Target, a PD(D/E)XK endonuclease domain-containing protein from an Elusimicrobiota bacterium: MSNQKNGARFEMTLKKILNDNGLFTLNLGYNETADLVVVDGKARLIECKVSHKPIWYRKNIKQYERLMQFVKRGKSVYIAIQFVIGHKATVKFYYLKNAPYPYKIDNGYTLEDFINHCKESDLK

Starting design, an 85-residue minibinder: SLEEIEAAAYRQVPDVFKQISENSKLSPEEIKKKKLKALEQIAGGAVLSYQEESSESESSESDELELIALIRKLVEWGKELIKNN

The predicted pose of the binder on its target:
């Protein structure tokens, strides 16, 4: 299975999970900025990645620079990484503004933490 | 402006839906699926345009809540258009 196919599957699965948990989430379609936006209380951009190692290093600097422009404007931007190690898949989130880099499986927020964070923010 | 973004989105949806419906190679189910995908992409694009035009210091929480309500309405309206056609 190609890396492009794995990435598209993760993106669609994540969108479904977020919507099923009450976080209105839209696929942004083909563009060079981000994959998803959560539109529930405030807008949150999500870029989806897949890694076959317990660590992720950015390779697409143009995309990073575009996402950082949103961060500099005060917008909420996350990197969601599905770590596929052996037969186990683990999803982690990194707040682009301040998450320690490089992104490691051990230092990311869980999907549940991300969902709870979004819901707590929206209640304020 | 949010008003301009809204007007563009409401104009864009019927135009794109017409283009999809005029493709004689598509089955009714393929047309419905493509319209739903296009609707989502138009709504997402509107959000992205707002995010590109505003900054945290220049936008209020009420403006962002207004955007979110607009997007929900747009998507609901577009889904009704698909259902009624």
């Amino acid at each position: 299975m190609s890396n492009q196919k794995n990435g598209a599957r993760f993106e669609m699965t994540l969108k479904k999970i977020l919507n099923d948990n009450g976080l209105f989430t839209l696929n942004l379609g083909y563009n060079e900025t981000a994959d998803l936006v959560v539109v529930d209380g405030k807008a949150r951009l999500i870029e989806c990645k897949v890694s076959h190692k317990p660590i992720w290093y950015r390779k697409n600097i143009k995309q990073y620079e575009r996402l950082m422009q949103f961060v500099k404007r005060g917008k909420s931007v996350y990197i969601a990484i599905q770590f596929v190690i052996g037969h186990k898949a683990t999803v982690k989130f990194y707040y682009l503004k301040n998450a320690p880099y490089p992104y490691k499986i051990d230092n990311g927020y869980t999907l549940e933490d991300f969902i709870n964070h979004c819901k707590e923010s929206d209640l304020k | 402006s949010l008003e301009e973004i809204e007007a563009a989105a409401y104009r864009q949806v019927p135009d794109v839906f017409k283009q999809i419906s005029e493709n004689s190679k598509l089955s009714p189910e393929e047309i419905k699926k493509k319209k739903l995908k296009a609707l989502e992409q138009i709504a997402g694009g509107a959000v992205l345009s707002y995010q590109e035009e505003s900054s945290e210091s220049e936008s209020s929480e009420s403006d962002e809540l207004e955007l979110i309500a607009l997007i929900r309405k747009l998507v609901e309206w577009g889904k009704e258009l698909i259902k009624n056609n």

The site centres on the target's hydrophobic strand residues Leu26, Val37, Val39 and Leu45, with Phe70 from a helix and Phe24 and Leu28 from loops. Target Lys15, Asn27, Arg73 and Lys75 offer polar contacts. The binder meets this surface with helix 2, helix 3 and the loop between them.

All structures and binding outcomes here are computed, not measured. Each mutant is compared with its parent, the best design so far, and residues are the binder's unless identified as the target's.

## Mutant 1

Valine 47 to glutamine and glutamate 52 to arginine in helix 2, with serine 55 to proline in the loop, give a large predicted loss. The original residues rest against target Val37, Phe70 and Arg73, respectively. The mutant cannot be placed reliably, so the cause is uncertain, though a polar amide may suit target Val37 poorly.

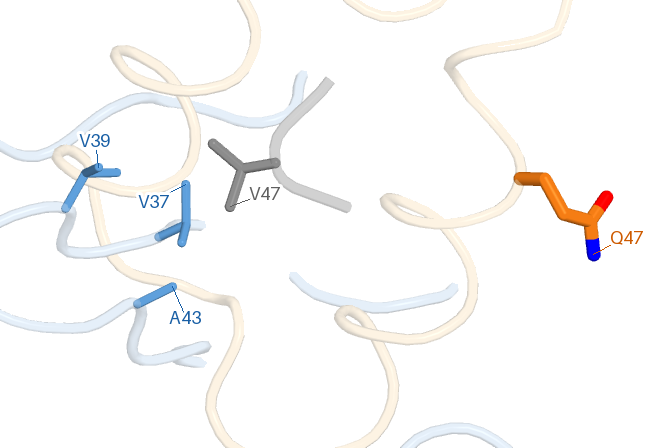
Valine 47 to glutamine, overlaid on the parent's pose, with the old side chain gray, the new one orange and target Val37, Val39 and Ala43 blue. Each close-up shows one of several predicted models, with close polar atoms joined by dashes; the text goes by what most predictions agree on, which may be fewer bonds.

## Mutant 2

With glutamine 51 to leucine in helix 2, and glutamate 66 to arginine and arginine 72 to histidine in helix 3, the design comes out far ahead in the prediction. Leu51 keeps glutamine's contacts with target Phe70 and Lys75 and adds target Ala43 and Leu45. A nonpolar side chain in this hydrophobic patch plausibly explains the gain, although it is not tested alone.

His72 stays on target Phe24, trading a salt bridge with target Asp40 for a hydrogen bond to the backbone of target Val39. Position 66 has no stable contact in either form. All three substitutions carry forward.

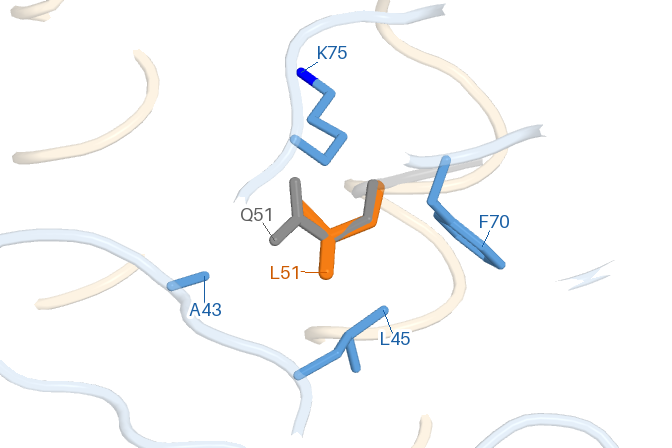
Glutamine 51 to leucine, with target Ala43, Leu45, Phe70 and Lys75.

## Mutant 3

Helix 2 takes glutamine 41 to asparagine, glycine 45 to asparagine and leucine 48 to phenylalanine, and predicted affinity is higher. Where Leu48 reaches only target Phe70, the broader aromatic ring also meets target Leu28, Asn31, Thr33 and Leu45.

Asn41 exchanges a contact with target Gly29 for a hydrogen bond to the backbone of target Asn27. Asn45 supplies an amide where glycine has no side chain, bonding to the target's Leu28 backbone and Asn31. Both packing and hydrogen bonding may contribute, and this mutant becomes the parent.

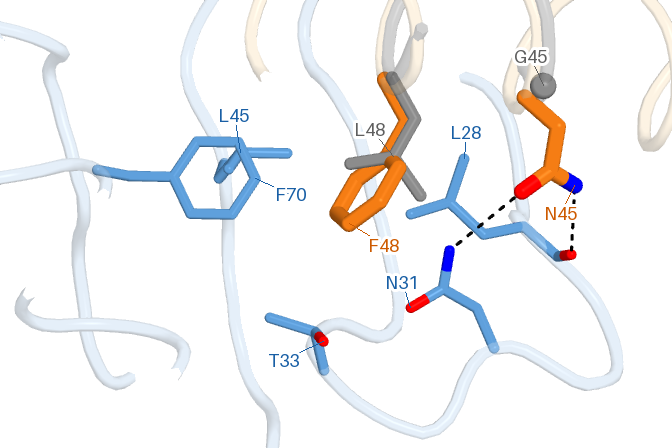
Leucine 48 to phenylalanine and glycine 45 to asparagine, with target Leu28, Asn31, Thr33, Leu45 and Phe70.

## Mutant 4

Glycine 44 to arginine, phenylalanine 48 to serine and histidine 72 to tyrosine leave the design far behind in the prediction. Ser48 holds none of the ring's contacts. Gly44, in helix 2, grazes target Leu26, Leu28 and Val37, where a long, charged side chain probably fits badly. The binder adopts a different pose, with Tyr72 leaving target Phe24 for the region around target Lys42.

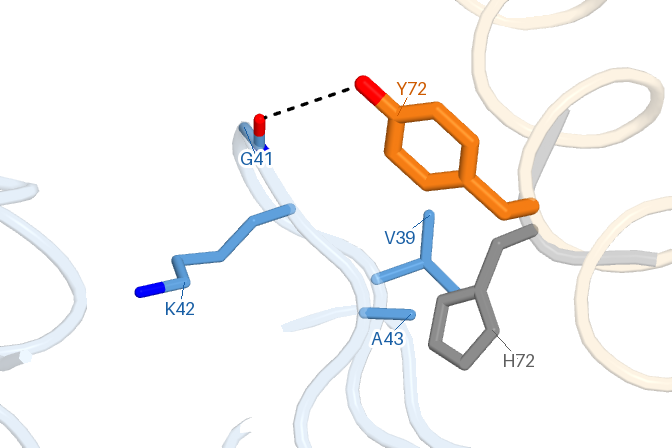
Histidine 72 to tyrosine, with the parent overlaid on the new pose, beside target Val39, Gly41, Lys42 and Ala43.

## Mutant 5

Combining glycine 44 to leucine, phenylalanine 48 to tyrosine and the loop's glutamate 56 to lysine makes predicted affinity much lower. No dependable pose emerges. Leucine could crowd the target's strands, and tyrosine brings a hydroxyl into a largely nonpolar patch, but both explanations are conjecture.

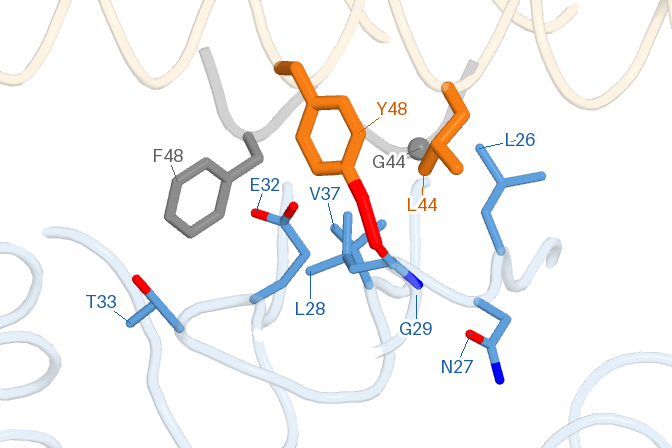
Phenylalanine 48 to tyrosine and glycine 44 to leucine, with target Leu26, Leu28, Thr33 and Val37.

## Mutant 6

Glutamine 19 to glutamate in helix 1, with serine 54 to threonine and glutamate 56 to serine in the loop, leaves the prediction about level. Position 19 forms no lasting contact, and threonine retains a hydroxyl and the hydrogen bond to target Lys75. New backbone hydrogen bonds to target Lys75 and Arg73 bring no evident benefit, so the parent stays.

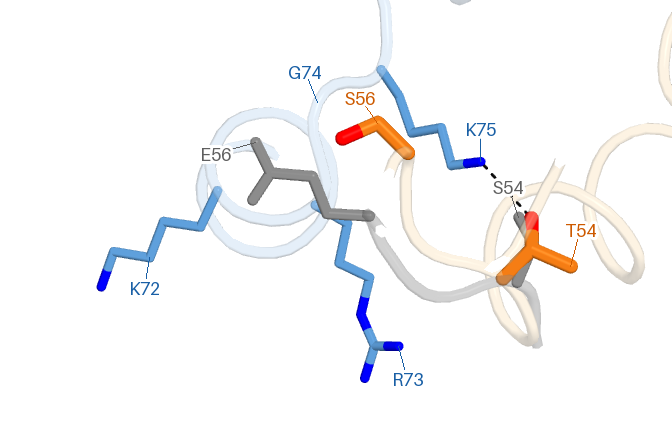
Serine 54 to threonine and glutamate 56 to serine, with target Arg73 and Lys75.

## Mutant 7

After glutamate 52 to alanine, serine 54 to threonine and serine 55 to aspartate, predicted affinity is essentially unchanged. Ala52 still touches target Phe70 and bonds through its backbone to target Arg73, suggesting that the carboxylate is dispensable. Thr54 adds backbone hydrogen bonds, while Asp55, like serine, only brushes target Arg73 and Lys75. None of these is kept.

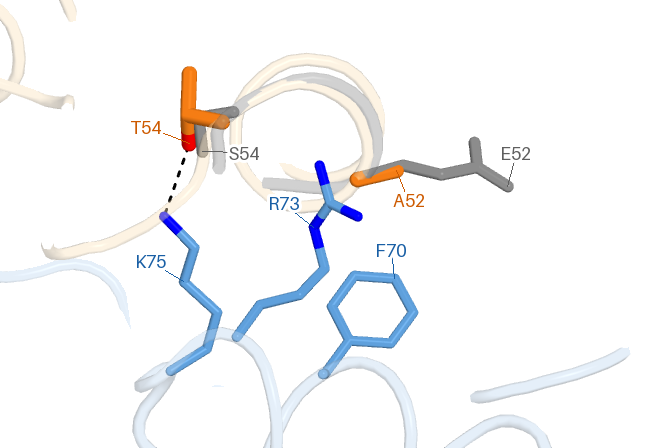
Serine 54 to threonine and glutamate 52 to alanine, with target Phe70, Arg73 and Lys75.

## Mutant 8

Glycine 44 to tryptophan, phenylalanine 48 to serine and serine 55 to tyrosine produce a large predicted loss. The complex is too uncertain to assign contacts. Adding bulk where helix 2 approaches the target and removing the ring at 48 could each be damaging.

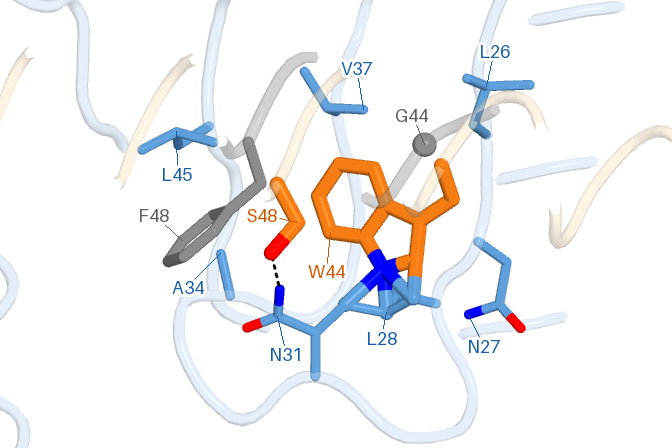
Glycine 44 to tryptophan and phenylalanine 48 to serine, with target Leu26, Leu28, Val37 and Leu45.

## Mutant 9

This mutant carries leucine 51 to tryptophan, serine 55 to glutamine and isoleucine 68 to asparagine, and comes out far behind in the prediction. Trp51 reaches the same target residues as leucine, but Asn45 and Glu52 lose their hydrogen bonds to target Leu28 and Arg73, perhaps because the large ring nudges the helix. In helix 3, Asn68 loses target Lys42 and sets a polar group against target Val39. Gln55 makes no sustained contact.

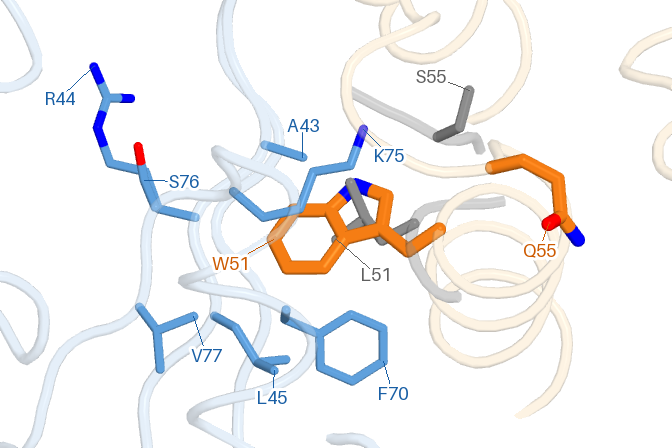
Leucine 51 to tryptophan and serine 55 to glutamine, with target Ala43, Leu45, Phe70 and Lys75.

## Mutant 10

Asparagine 41 to histidine, phenylalanine 48 to methionine and leucine 65 to methionine bring no clear predicted change, and the parent stands. Met48 keeps the hydrophobic contacts with target Leu28, Leu45 and Phe70, which may be the essential part of phenylalanine's role. His41 touches target Gly29, and Met65 in helix 3 is disengaged. The hydrogen bonds from positions 41 and 45 disappear, so they seem not to be indispensable.

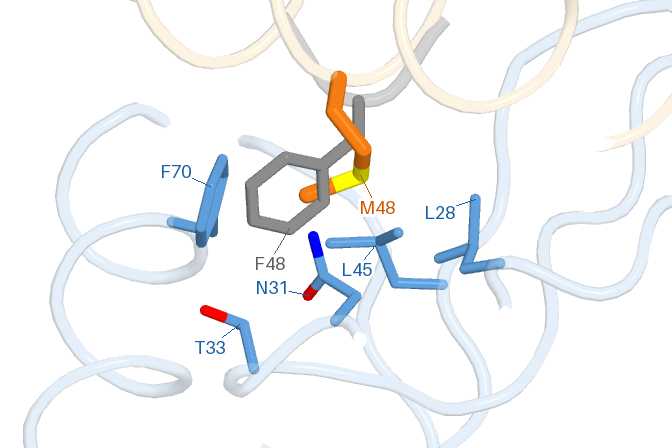
Phenylalanine 48 to methionine, with target Leu28, Asn31, Thr33, Leu45 and Phe70.

## Mutant 11

With alanine 43 to glutamine, glycine 44 to arginine and phenylalanine 48 to methionine, all in helix 2, predicted affinity is far lower. Arg44 bonds to target Asn27 but brings its positive charge near target Lys15. The pose shifts, Gln43 meets target Phe24 and Leu26, and Glu40 loses its hold on target Asn27. Met48 now misses target Leu45 and Phe70. Since mutant 10 tolerates methionine, arginine is the likelier cause, though Gln43 may contribute.

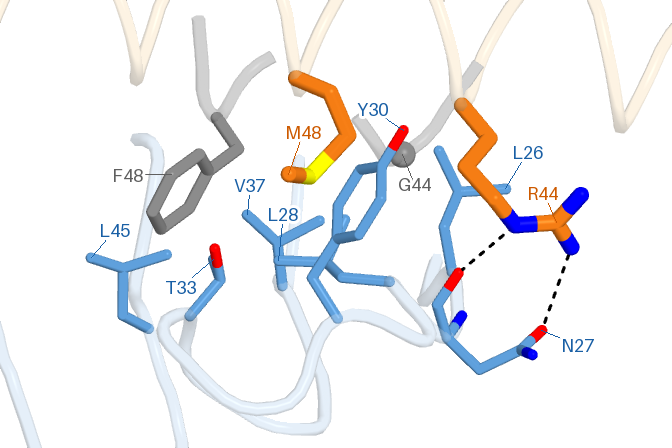
Phenylalanine 48 to methionine and glycine 44 to arginine, with target Asn27, Leu28, Tyr30 and Thr33.

## Mutant 12

Asparagine 41 to histidine, glutamate 56 to serine and serine 59 to proline finish roughly even with the parent in the prediction and are not retained. His41 replaces a hydrogen bond with packing along target Asn27, Leu28 and Gly29. In the loop, Ser56 leans on target Arg73, while Pro59 gives up serine's bond to target Lys75. These exchanges may be minor or may cancel.

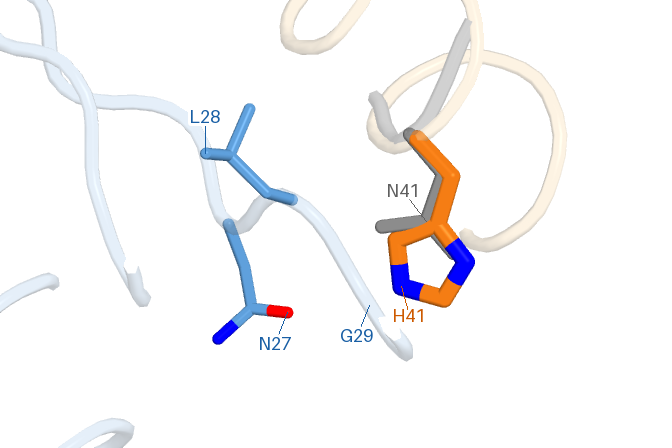
Asparagine 41 to histidine, with target Asn27, Leu28 and Gly29.

## Mutant 13

For glutamate 40 to aspartate, glutamate 52 to aspartate and glutamate 56 to proline, predicted affinity is about the same. In helix 2, the shorter Asp40 preserves the salt bridge to target Lys15 and the bond to the backbone of target Asn27, so charge may matter more than length. Asp52 adds salt bridges to target Arg66 and Arg73, and Pro56 touches the latter, without net benefit. The parent remains.

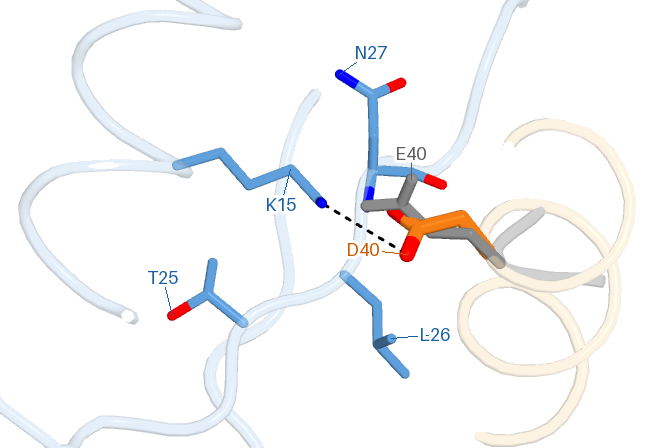
Glutamate 40 to aspartate, with target Lys15, Leu26 and Asn27.

## Mutant 14

Glutamate 53 to tryptophan at the end of helix 2, isoleucine 68 to phenylalanine and histidine 72 to tyrosine give a predicted loss. The contacts do not readily explain it. Trp53 gains a backbone bond to target Arg73, Phe68 adds target Asp40 and Ala43, and Tyr72 stays on target Phe24. Val75 does lose that same phenylalanine, hinting that the larger rings alter how helix 3 sits.

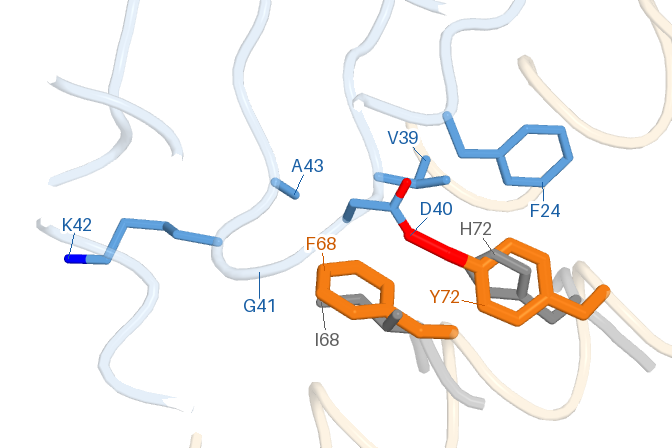
Isoleucine 68 to phenylalanine and histidine 72 to tyrosine, with target Phe24 and Val39 through Ala43.

## Mutant 15

Glutamate 40 to aspartate, leucine 51 to aspartate and leucine 65 to glutamate put the mutant far behind in the prediction, with no trustworthy pose. Asp40 is tolerated in mutant 13, and Leu65 hardly reaches the target. Suspicion therefore falls on Asp51, which would bury a charge against target Leu45 and Phe70.

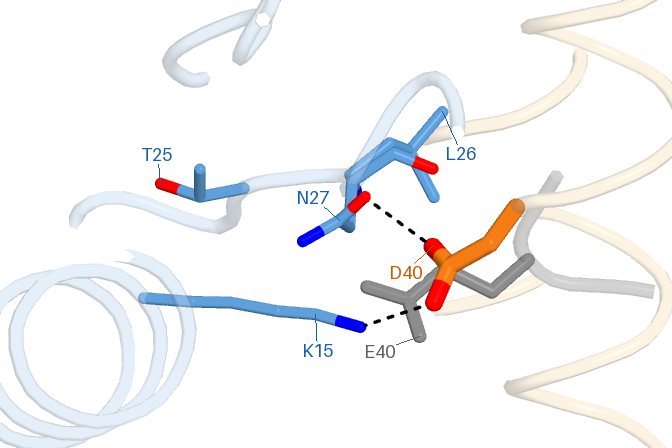
Glutamate 40 to aspartate, beside target Lys15, Thr25, Leu26 and Asn27.

## Mutant 16

Given asparagine 45 to serine, leucine 51 to phenylalanine and leucine 65 to isoleucine, predicted affinity is lower. Phe51 retains leucine's partners, and Ile65 has no consistent contact. The shorter Ser45 loses the bonds to target Leu28 and Asn31. Mutant 10 loses those too without a net penalty, so the ring's bulk at 51 may share the blame.

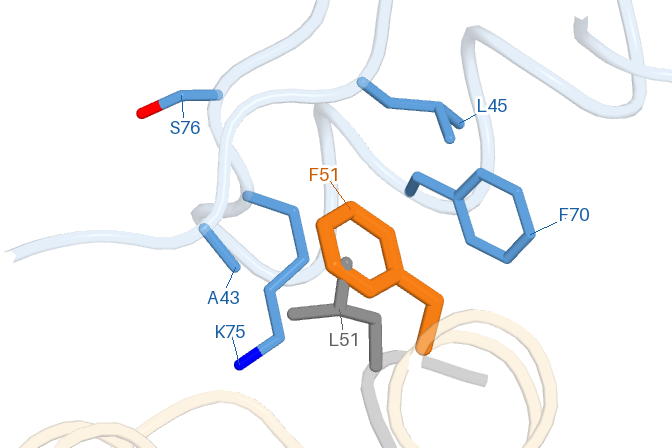
Leucine 51 to phenylalanine, with target Ala43, Leu45, Phe70 and Lys75.

## Mutant 17

Glutamate 40 to tyrosine, asparagine 45 to serine and glutamate 56 to lysine lead to a large predicted loss. Tyr40 still touches target Leu26 but forfeits the salt bridge to target Lys15 and the bond to target Asn27. Ser45 again lacks asparagine's bonds, Phe48 slips off target Leu45, and Lys56 remains peripheral. Removing polar anchors at both 40 and 45 probably loosens helix 2.

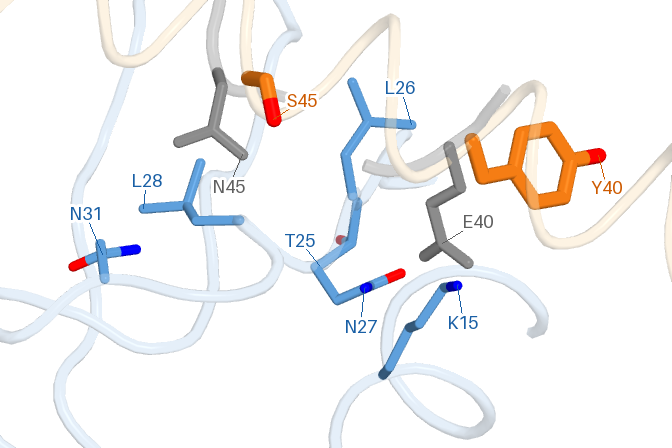
Glutamate 40 to tyrosine and asparagine 45 to serine, with target Lys15, Leu26, Asn27, Leu28 and Asn31.

## Mutant 18

With glycine 44 to tyrosine, leucine 51 to methionine and isoleucine 71 to methionine, the design comes out far behind in the prediction. Met51 keeps leucine's contacts, and Met71 in helix 3 only skims target Phe24. Tyr44 packs widely, including against target Leu26, Leu28 and Val37, but Asn45 loses its hydrogen bonds and Glu40 its packing against target Lys15. The ring may gain its contacts by wedging helix 2 out of place.

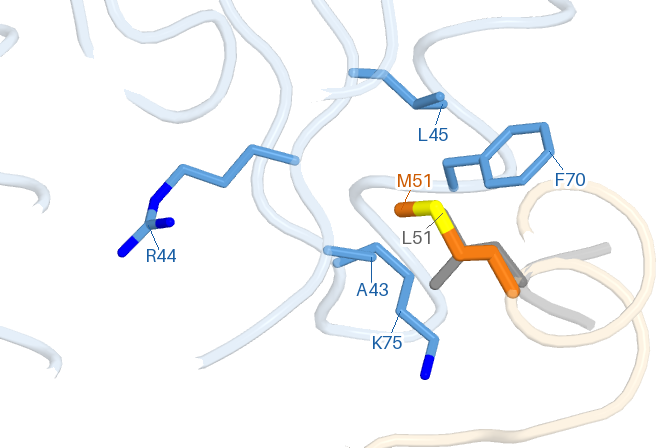
Leucine 51 to methionine, with target Ala43, Arg44, Leu45, Phe70 and Lys75.

## The resulting design

Mutant 3 is the best overall, with a confidently modelled interface and a large predicted gain over the start. It carries Leu51, Arg66 and His72 from mutant 2, together with its own Asn41, Asn45 and Phe48.

Final sequence: SLEEIEAAAYRQVPDVFKQISENSKLSPEEIKKKKLKALENIAGNAVFSYLEESSESESSESDELRLIALIHKLVEWGKELIKNN

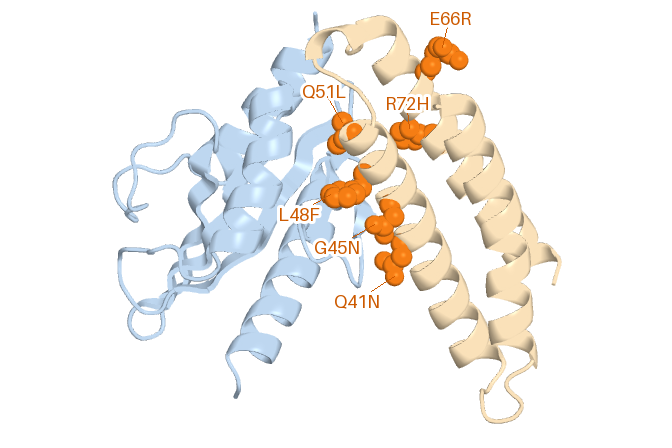
The final complex, with the target pale blue, the binder pale orange and side chains that differ from the start as orange spheres.

## What the target wants

Because substitutions always come in groups, each position's role is an inference. The predictions favor a hydrophobic face on helix 2, with phenylalanine or methionine at 48 across target Leu28, Leu45 and Phe70, leucine at 51 beside it, and Val47 against target Val37 and Val39. They also favor an acid at 40, either glutamate or aspartate, paired with target Lys15. Asparagines at 41 and 45 add hydrogen bonds, though these appear replaceable. On helix 3, the favored arrangement has Ile68 on target Val39, Glu64 at target Lys42 and Ala43, and His72 and Val75 on target Phe24.

Position 44 is best left as glycine, since every mutant with a larger residue there shows a large predicted loss, although small replacements are untested. The predictions also argue against serine at 48, a charge or large ring at 51, and tyrosine at 40. Position 52 and the loop accept several substitutions, but extra polar contacts there bring no predicted gain.